User: The target is the S-layer protein C-terminal domain-containing protein from Lactobacillus bombicola, possibly just one domain of it: MNKNSNGTDVTKVAVKKVIRHTAYVYDSNGTRLSKKYTSCTKVNTFGTKFIKGRKYYNLGNDKFIIATNIDGTLRKLKHNSYVYNNKIKRIKKKAIKKGKYIRTYGSAVQLTGKKYYIVGANKYVKKANF

The starting design is a 68-residue minibinder: VDDVFASLAGLSESERRAALMSALFQRMQDELARLAKQAQANGDEELAEYYEQMIFRLIEFEEAQEDQ

Computed backbone of the complex, before any changes:
Amino acid sequence: MNKNSNGTDVTKVAVKKVIRHTAYVYDSNGTRLSKKYTSCTKVNTFGTKFIKGRKYYNLGNDKFIIATNIDGTLRKLKHNSYVYNNKIKRIKKKAIKKGKYIRTYGSAVQLTGKKYYIVGANKYVKKANF
Amino acid sequence: VDDVFASLAGLSESERRAALMSALFQRMQDELARLAKQAQANGDEELAEYYEQMIFRLIEFEEAQEDQ
Repeated sequence: MNKNSNGTDVTKVAVKKVIRHTAYVYDSNGTRLSKKYTSCTKVNTFGTKFIKGRKYYNLGNDKFIIATNIDGTLRKLKHNSYVYNNKIKRIKKKAIKKGKYIRTYGSAVQLTGKKYYIVGANKYVKKANF
Repeated sequence: VDDVFASLAGLSESERRAALMSALFQRMQDELARLAKQAQANGDEELAEYYEQMIFRLIEFEEAQEDQ
């Protein structure tokens, strides 16, 4: 291996991250590739990069995923909001109060004709509450 | 701020303290969110993440107080 002393591999340390929303793989030009990762998948990451104004995690080998599928987006609730599972069943008795901040991961997904944000493993909040 | 003081009328001492604490926590979180967005706009991802982490620590603390 004649690359291990050349700086690129030496200067980067992998950091494991959990993918929290379906994440398509992109190349360094921001072109979507066919590969995707499912939620709850752990991947090695090598820092972040902006490609055409969007933040991505570098996975190595010219592969990138959109950072909001890992880090999420900080959003403020505009209404009292229940948390649902993927069967649209409330998983807690109490709603999250209006005005609270939560992380939402990736784009909204459709469950039974309505859009939800992923807010955790098998946890969803209606998009309309944002 | 004036709305908080007006809404305190008629509350017990315990209820008044809880309302003031809740208002304080909300304002702290709103300010941290503003600072996180400002740091992101400046390209300072580390600082933005620091502010966001503080928001979640405040949320965790607030939840611990509610749940006993």

What is the site like?

Model: It lies mostly on strands. The target offers aromatic and hydrophobic surface at Phe50, Leu74 and Tyr101, among the positively charged Lys55, Lys76, Lys100 and Arg103. The helical starting binder has no reliable placement on the target. All structures and binding effects here are computed, not measured.

User: What do E49D and E52R do together?

Model: They give a far better predicted binder, which becomes the current lead. The binder now takes a defined position, with Asp49 on its third helix lying against target Phe50 and forming a salt bridge with target Lys55. Binder Arg52 only grazes target Leu74. The shorter acid may suit that spot, but neither mutation can be credited alone.

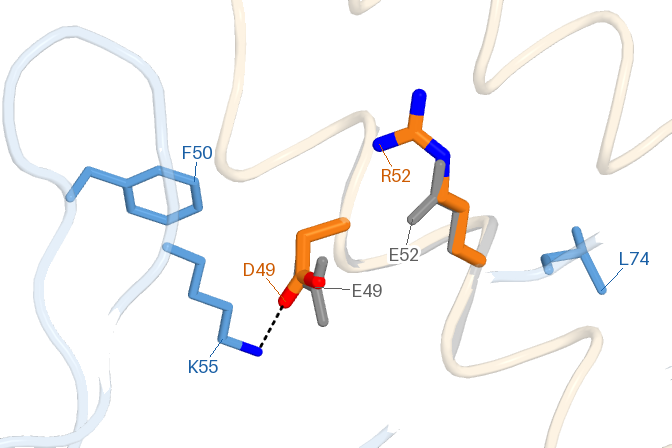
E49D and E52R near target Phe50, Lys55 and Leu74, with the old binder overlaid on the new pose, old side chains gray, new ones orange and target residues blue. These views use one predicted model apiece and draw its polar contacts as dashes; the discussion ignores those that don't recur across predictions.

User: What about adding D30I, E46Y, D49Y and I59W?

Model: That variant is a far poorer predicted binder, with no dependable pose. In the current lead, binder Asp30 pairs with target Lys76 and hydrogen-bonds to target Tyr101, which binder Ile59 also touches. Binder Glu46 and Asp49 rest on target Phe50. The mutations remove the acids facing target Lys76 and Lys55 and add bulky rings, either of which could be responsible.

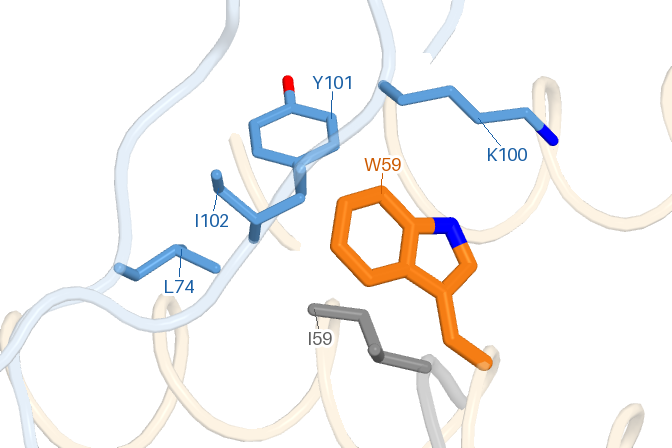
I59W overlaid on the earlier pose, near target Leu74, Lys100, Tyr101 and Ile102.

User: And E60D alone?

Model: It makes a better predicted binder and is carried forward. Both the old glutamate and the new aspartate, on the binder's third helix, form a salt bridge with target Arg103. The contacts therefore don't explain the gain, though a shorter side chain may give up less freedom when it pairs.

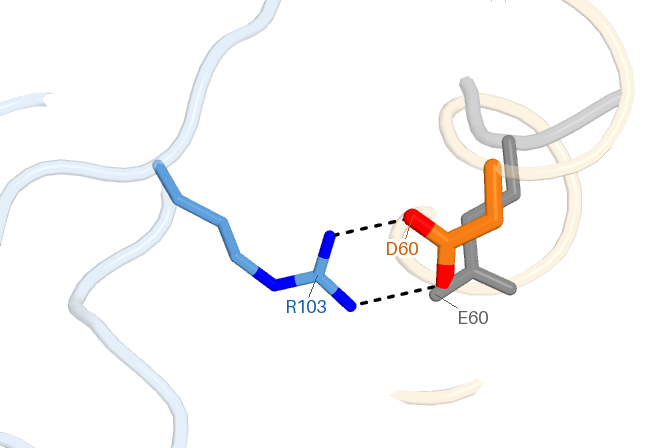
E60D beside target Arg103.

User: How do Q26E, E46K, R52E and D60S fare?

Model: The result is a much poorer predicted binder that cannot be placed reliably. Binder Gln26 hydrogen-bonds to the backbone of target Gly99, and glutamate lacks its amide donor. Binder Ser60 has no charge to offer target Arg103. The other mutations reverse binder charges beside target Phe50 and Leu74. Any of these could contribute.

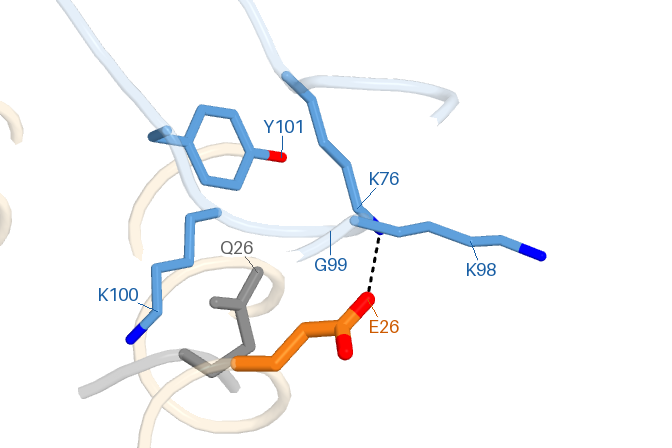
Q26E near target Lys76, Gly99, Lys100 and Tyr101.

User: What happens with R27A?

Model: Predicted binding is about the same, and the current lead stays. Neither arginine nor alanine at this position on the binder's second helix keeps a lasting contact with the target, which probably explains why so much side chain can go.

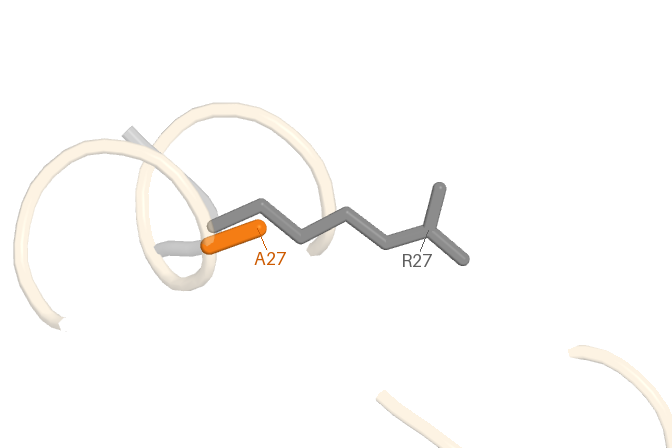
R27A, with no target residue close enough to be drawn.

User: What about S22A, Q26R, A33V and D49S?

Model: Together they make a far poorer predicted binder, and its position becomes uncertain. Binder Ser22 only brushes target Lys100, but Gln26, Ala33 and Asp49 in the current lead engage target Gly99, Tyr101 and Lys55, respectively. Serine cannot keep the salt bridge, while the larger arginine and valine may crowd their neighbors.

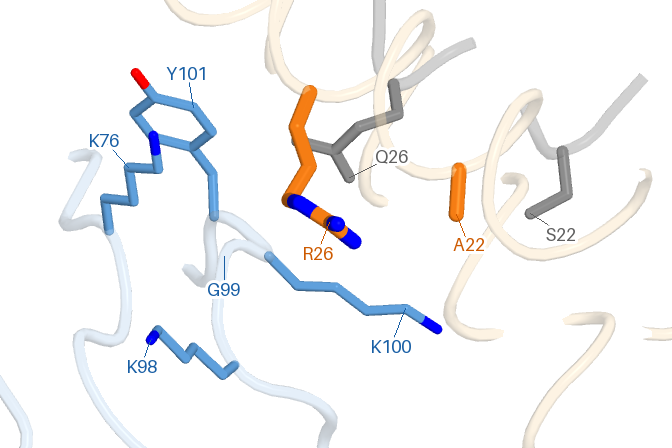
Q26R and S22A near target Lys98, Gly99, Lys100 and Tyr101.

User: And Q53K, I55V, F56L and E62R?

Model: This is a much poorer predicted binder, without a trustworthy pose. In the current lead, binder Ile55 and Phe56 both cover target Leu74, and the replacements shrink that hydrophobic patch. Binder Gln53 skims target Lys55, and binder Glu62 forms a salt bridge with target Lys100. Putting positive charges near both lysines plausibly causes repulsion.

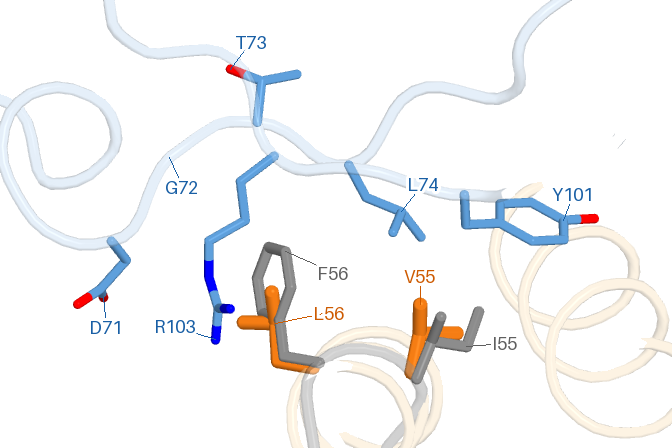
F56L and I55V overlaid on the earlier pose, near target Thr73, Leu74, Tyr101 and Arg103.

User: What does E62D do?

Model: It yields a poorer predicted binder, so glutamate stays. Binder Asp62 still forms the salt bridge with target Lys100, but perhaps reaches it with less favorable geometry. The same shortening helps at binder position 60, so the preferred length of an acid seems to depend on where its partner sits.

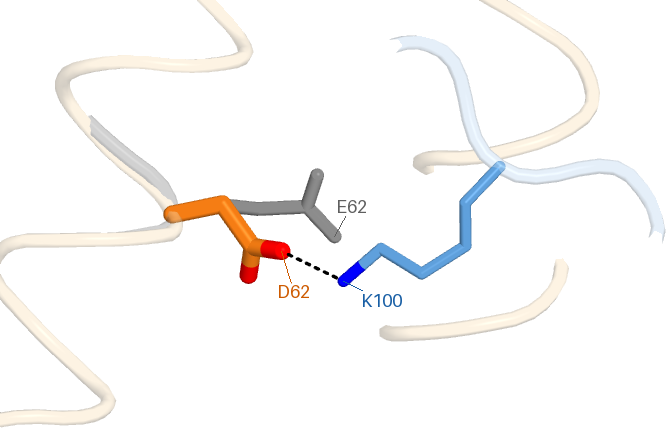
E62D beside target Lys100.

User: How about D30M, E45M, E46D and E62K?

Model: A far poorer predicted binder results, with no settled placement. Methionine cannot reproduce the polar bonds from binder Asp30 to target Lys76 and Tyr101, and binder Lys62 would face a like charge in target Lys100. Those losses seem likely causes, although binder Glu45 and Glu46, both lying against target Phe50, change too.

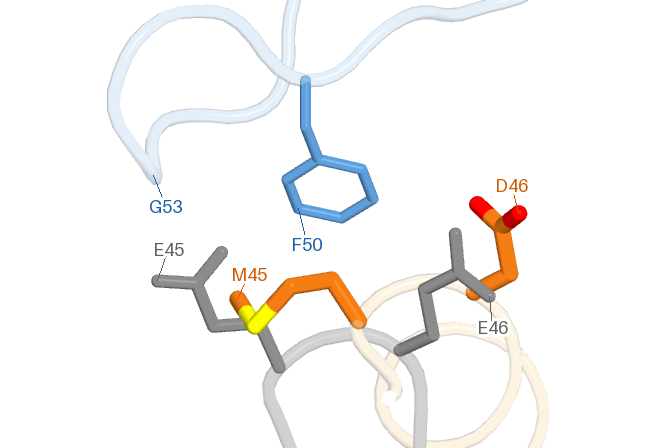
E45M and E46D near target Phe50 and Gly53.

User: And E45H by itself?

Model: The variant is a comparable predicted binder and is not carried forward. Histidine sits against target Phe50 and Gly53, as binder Glu45 does. This suggests that the position supplies contact surface and has little need for a negative charge.

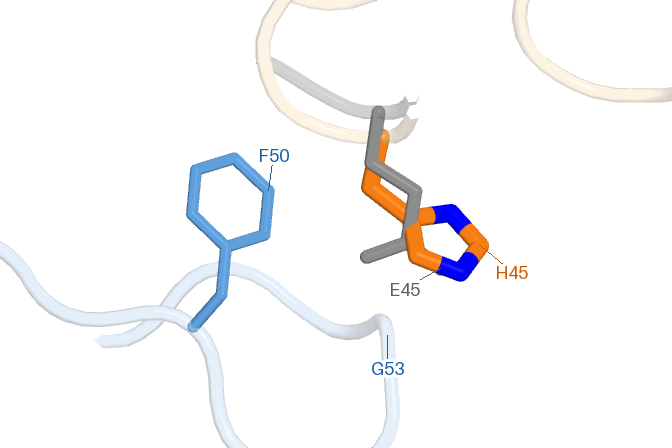
E45H beside target Phe50 and Gly53.

User: What comes of F56Y with E62P?

Model: The pair makes a far poorer predicted binder whose pose is unresolved. Binder Phe56 nestles against target Thr73, Leu74 and Arg103, where an added hydroxyl may not fit. Proline at binder position 62 removes the partner of target Lys100 and can also distort a helix. These effects cannot be separated here.

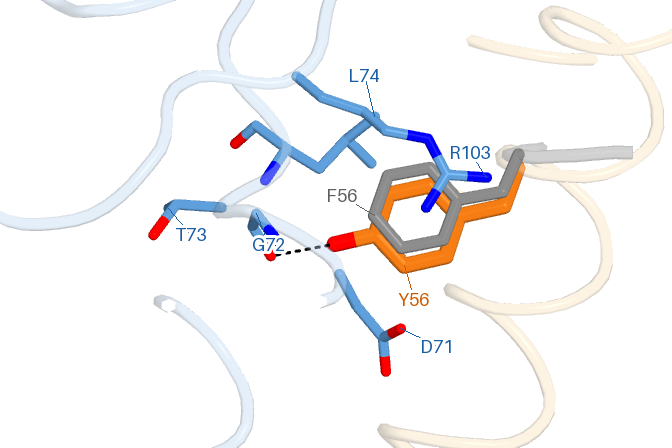
F56Y near target Thr73, Leu74 and Arg103.

User: What about D30E and E62W?

Model: They produce a much poorer predicted binder, with no reliable docking position. Glutamate keeps the charge of binder Asp30, but its extra length may upset the bonds to target Lys76 and Tyr101. Tryptophan replaces the acid facing target Lys100 with a large neutral ring, so D30E cannot be judged alone.

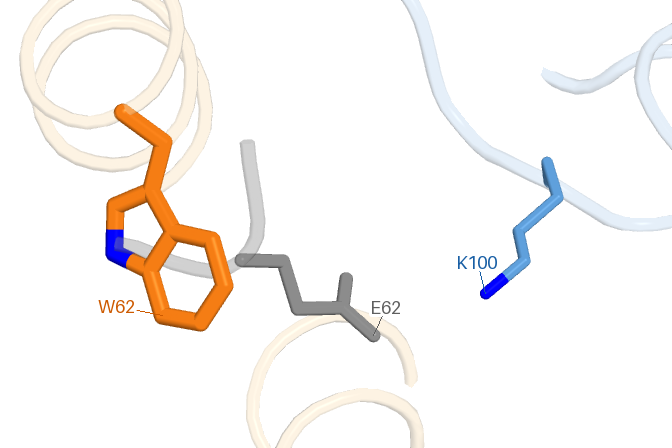
E62W overlaid on the earlier pose, beside target Lys100.

User: And D49E, R52Q, D60E and E62K?

Model: This variant is a far poorer predicted binder and has no clear pose. It restores the longer starting acids opposite target Lys55 and Arg103, and replaces the binder arginine that grazes target Leu74. It also reverses the charge facing target Lys100. Altered reach and repulsion may both play a part.

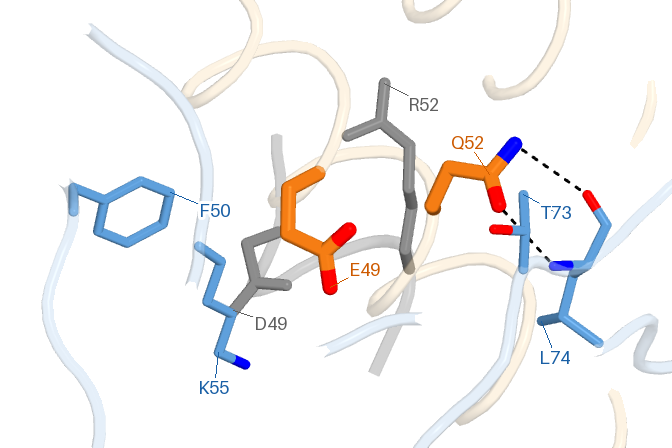
D49E and R52Q near target Phe50, Lys55, Thr73 and Leu74.

User: How do Q29M, E45Y, Q53N and I55V fare?

Model: They give a better predicted binder, and all are kept in the current lead. Each new residue has the same partners as the old one. Binder Met29 lies on target Tyr101, and binder Tyr45 on target Phe50 and Gly53. Binder Val55 meets target Leu74 and Tyr101, while binder Asn53 just brushes target Lys55. Methionine and tyrosine may complement the target's rings better than glutamine and glutamate do, but no mutation is isolated. I55V also appears in an earlier, far poorer predicted binder, so a group's outcome says little about each member.

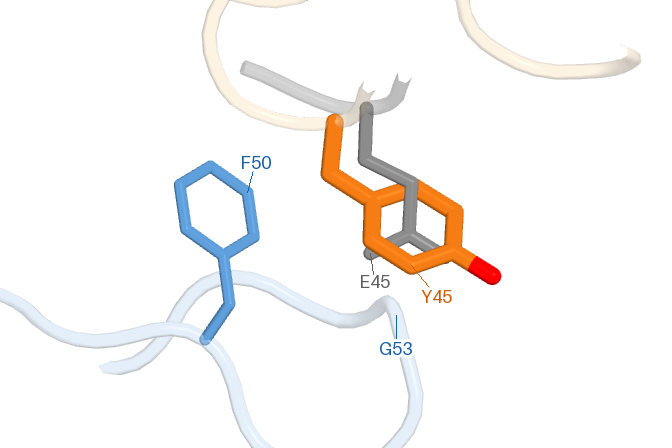
E45Y beside target Phe50 and Gly53.

User: What about Q26R, A33G, E46D and I59P?

Model: The design becomes a far poorer predicted binder and loses its defined placement. Binder Ala33 and Ile59 both touch target Tyr101, and glycine and proline may weaken those contacts and the helices that carry them. The hydrogen bond from binder Gln26 to target Gly99 is also at risk, as is the contact of binder Glu46 with target Phe50.

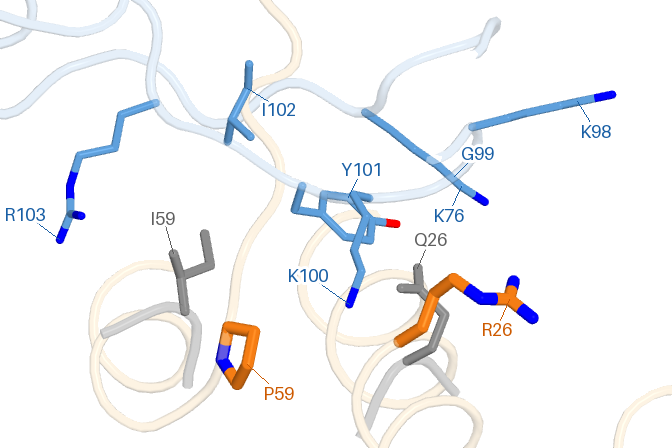
Q26R and I59P overlaid on the earlier pose, near target Gly99, Lys100, Tyr101 and Ile102.

User: What does D49I do alone?

Model: It is enough to make a far poorer predicted binder. Isoleucine still touches target Phe50 and Lys55, but the salt bridge is gone, and binder Glu46 loses its contact with target Phe50. Hydrophobic contact apparently cannot stand in for the small, charged binder Asp49.

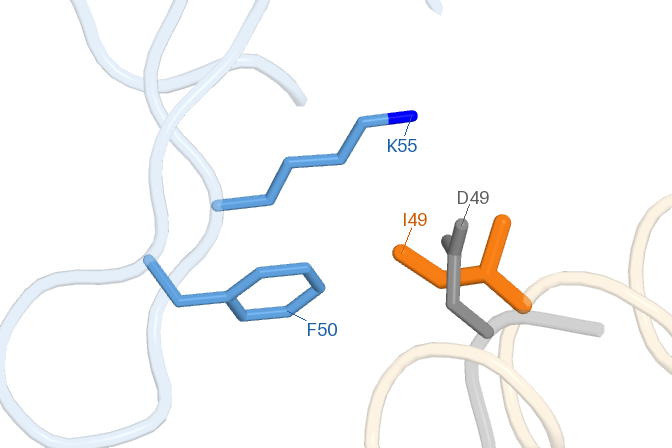
D49I beside target Phe50 and Lys55.

User: And A33S with E62D?

Model: That is a poorer predicted binder, so the current lead stands. Binder Ser33 keeps alanine's contact with target Tyr101, and binder Asp62 still pairs with target Lys100. Elsewhere, binder Ile59 gains contact with target Ile102, while binder Val55 loses target Tyr101. E62D alone is unfavorable in the earlier lead and could account for this result, leaving serine's effect unclear.

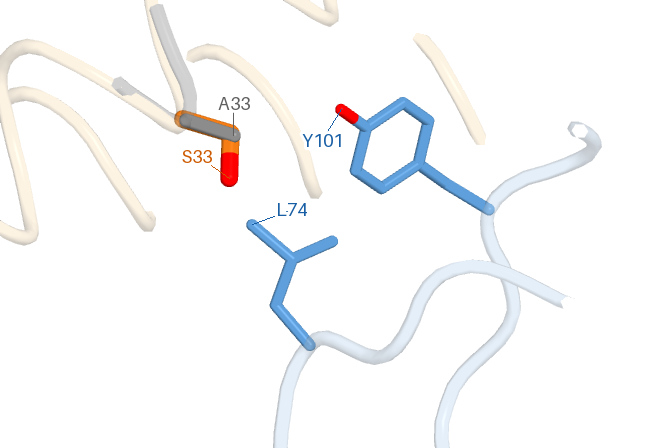
A33S near target Leu74 and Tyr101.

User: Which design comes out best overall?

Model: The one carrying Q29M, E45Y, E49D, E52R, Q53N, I55V and E60D. It is a far better predicted binder than the start, with a confidently modelled interface formed by its second and third helices.

Its sequence is: VDDVFASLAGLSESERRAALMSALFQRMMDELARLAKQAQANGDYELADYYRNMVFRLIDFEEAQEDQ

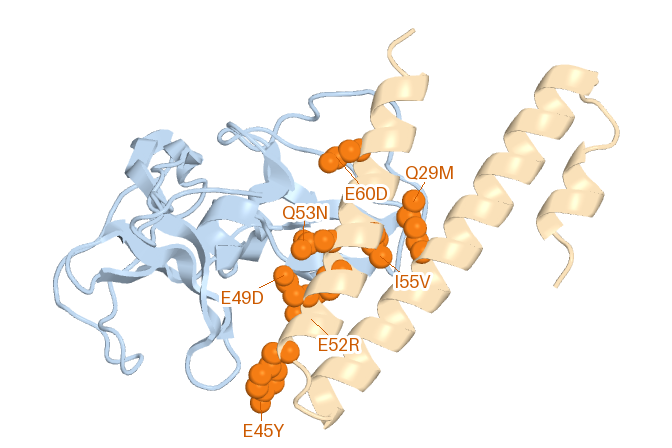
The whole final complex, with the target pale blue, the binder pale orange and side chains that differ from the start as orange spheres.

User: So what does this target want from a binder?

Model: The predictions favor acids facing the target's positive charges: binder Asp30, Asp49, Asp60 and Glu62 opposite target Lys76, Lys55, Arg103 and Lys100, respectively. Single mutations support aspartate over isoleucine at binder position 49, aspartate over glutamate at 60, and glutamate over aspartate at 62.

They also favor close packing, though that evidence comes mostly from grouped mutations. The binder's nonpolar Met29, Ala33, Val55 and Ile59 gather around target Tyr101, its Phe56 covers target Leu74, and its Tyr45 and Glu46 lie against target Phe50. The amide of binder Gln26 bonds to the backbone of target Gly99. The binder tolerates alanine at position 27 and histidine at 45.

The predictions disfavor variants that remove the paired acids, set positive charges against the target's lysines, or put proline or glycine into the contacting helices.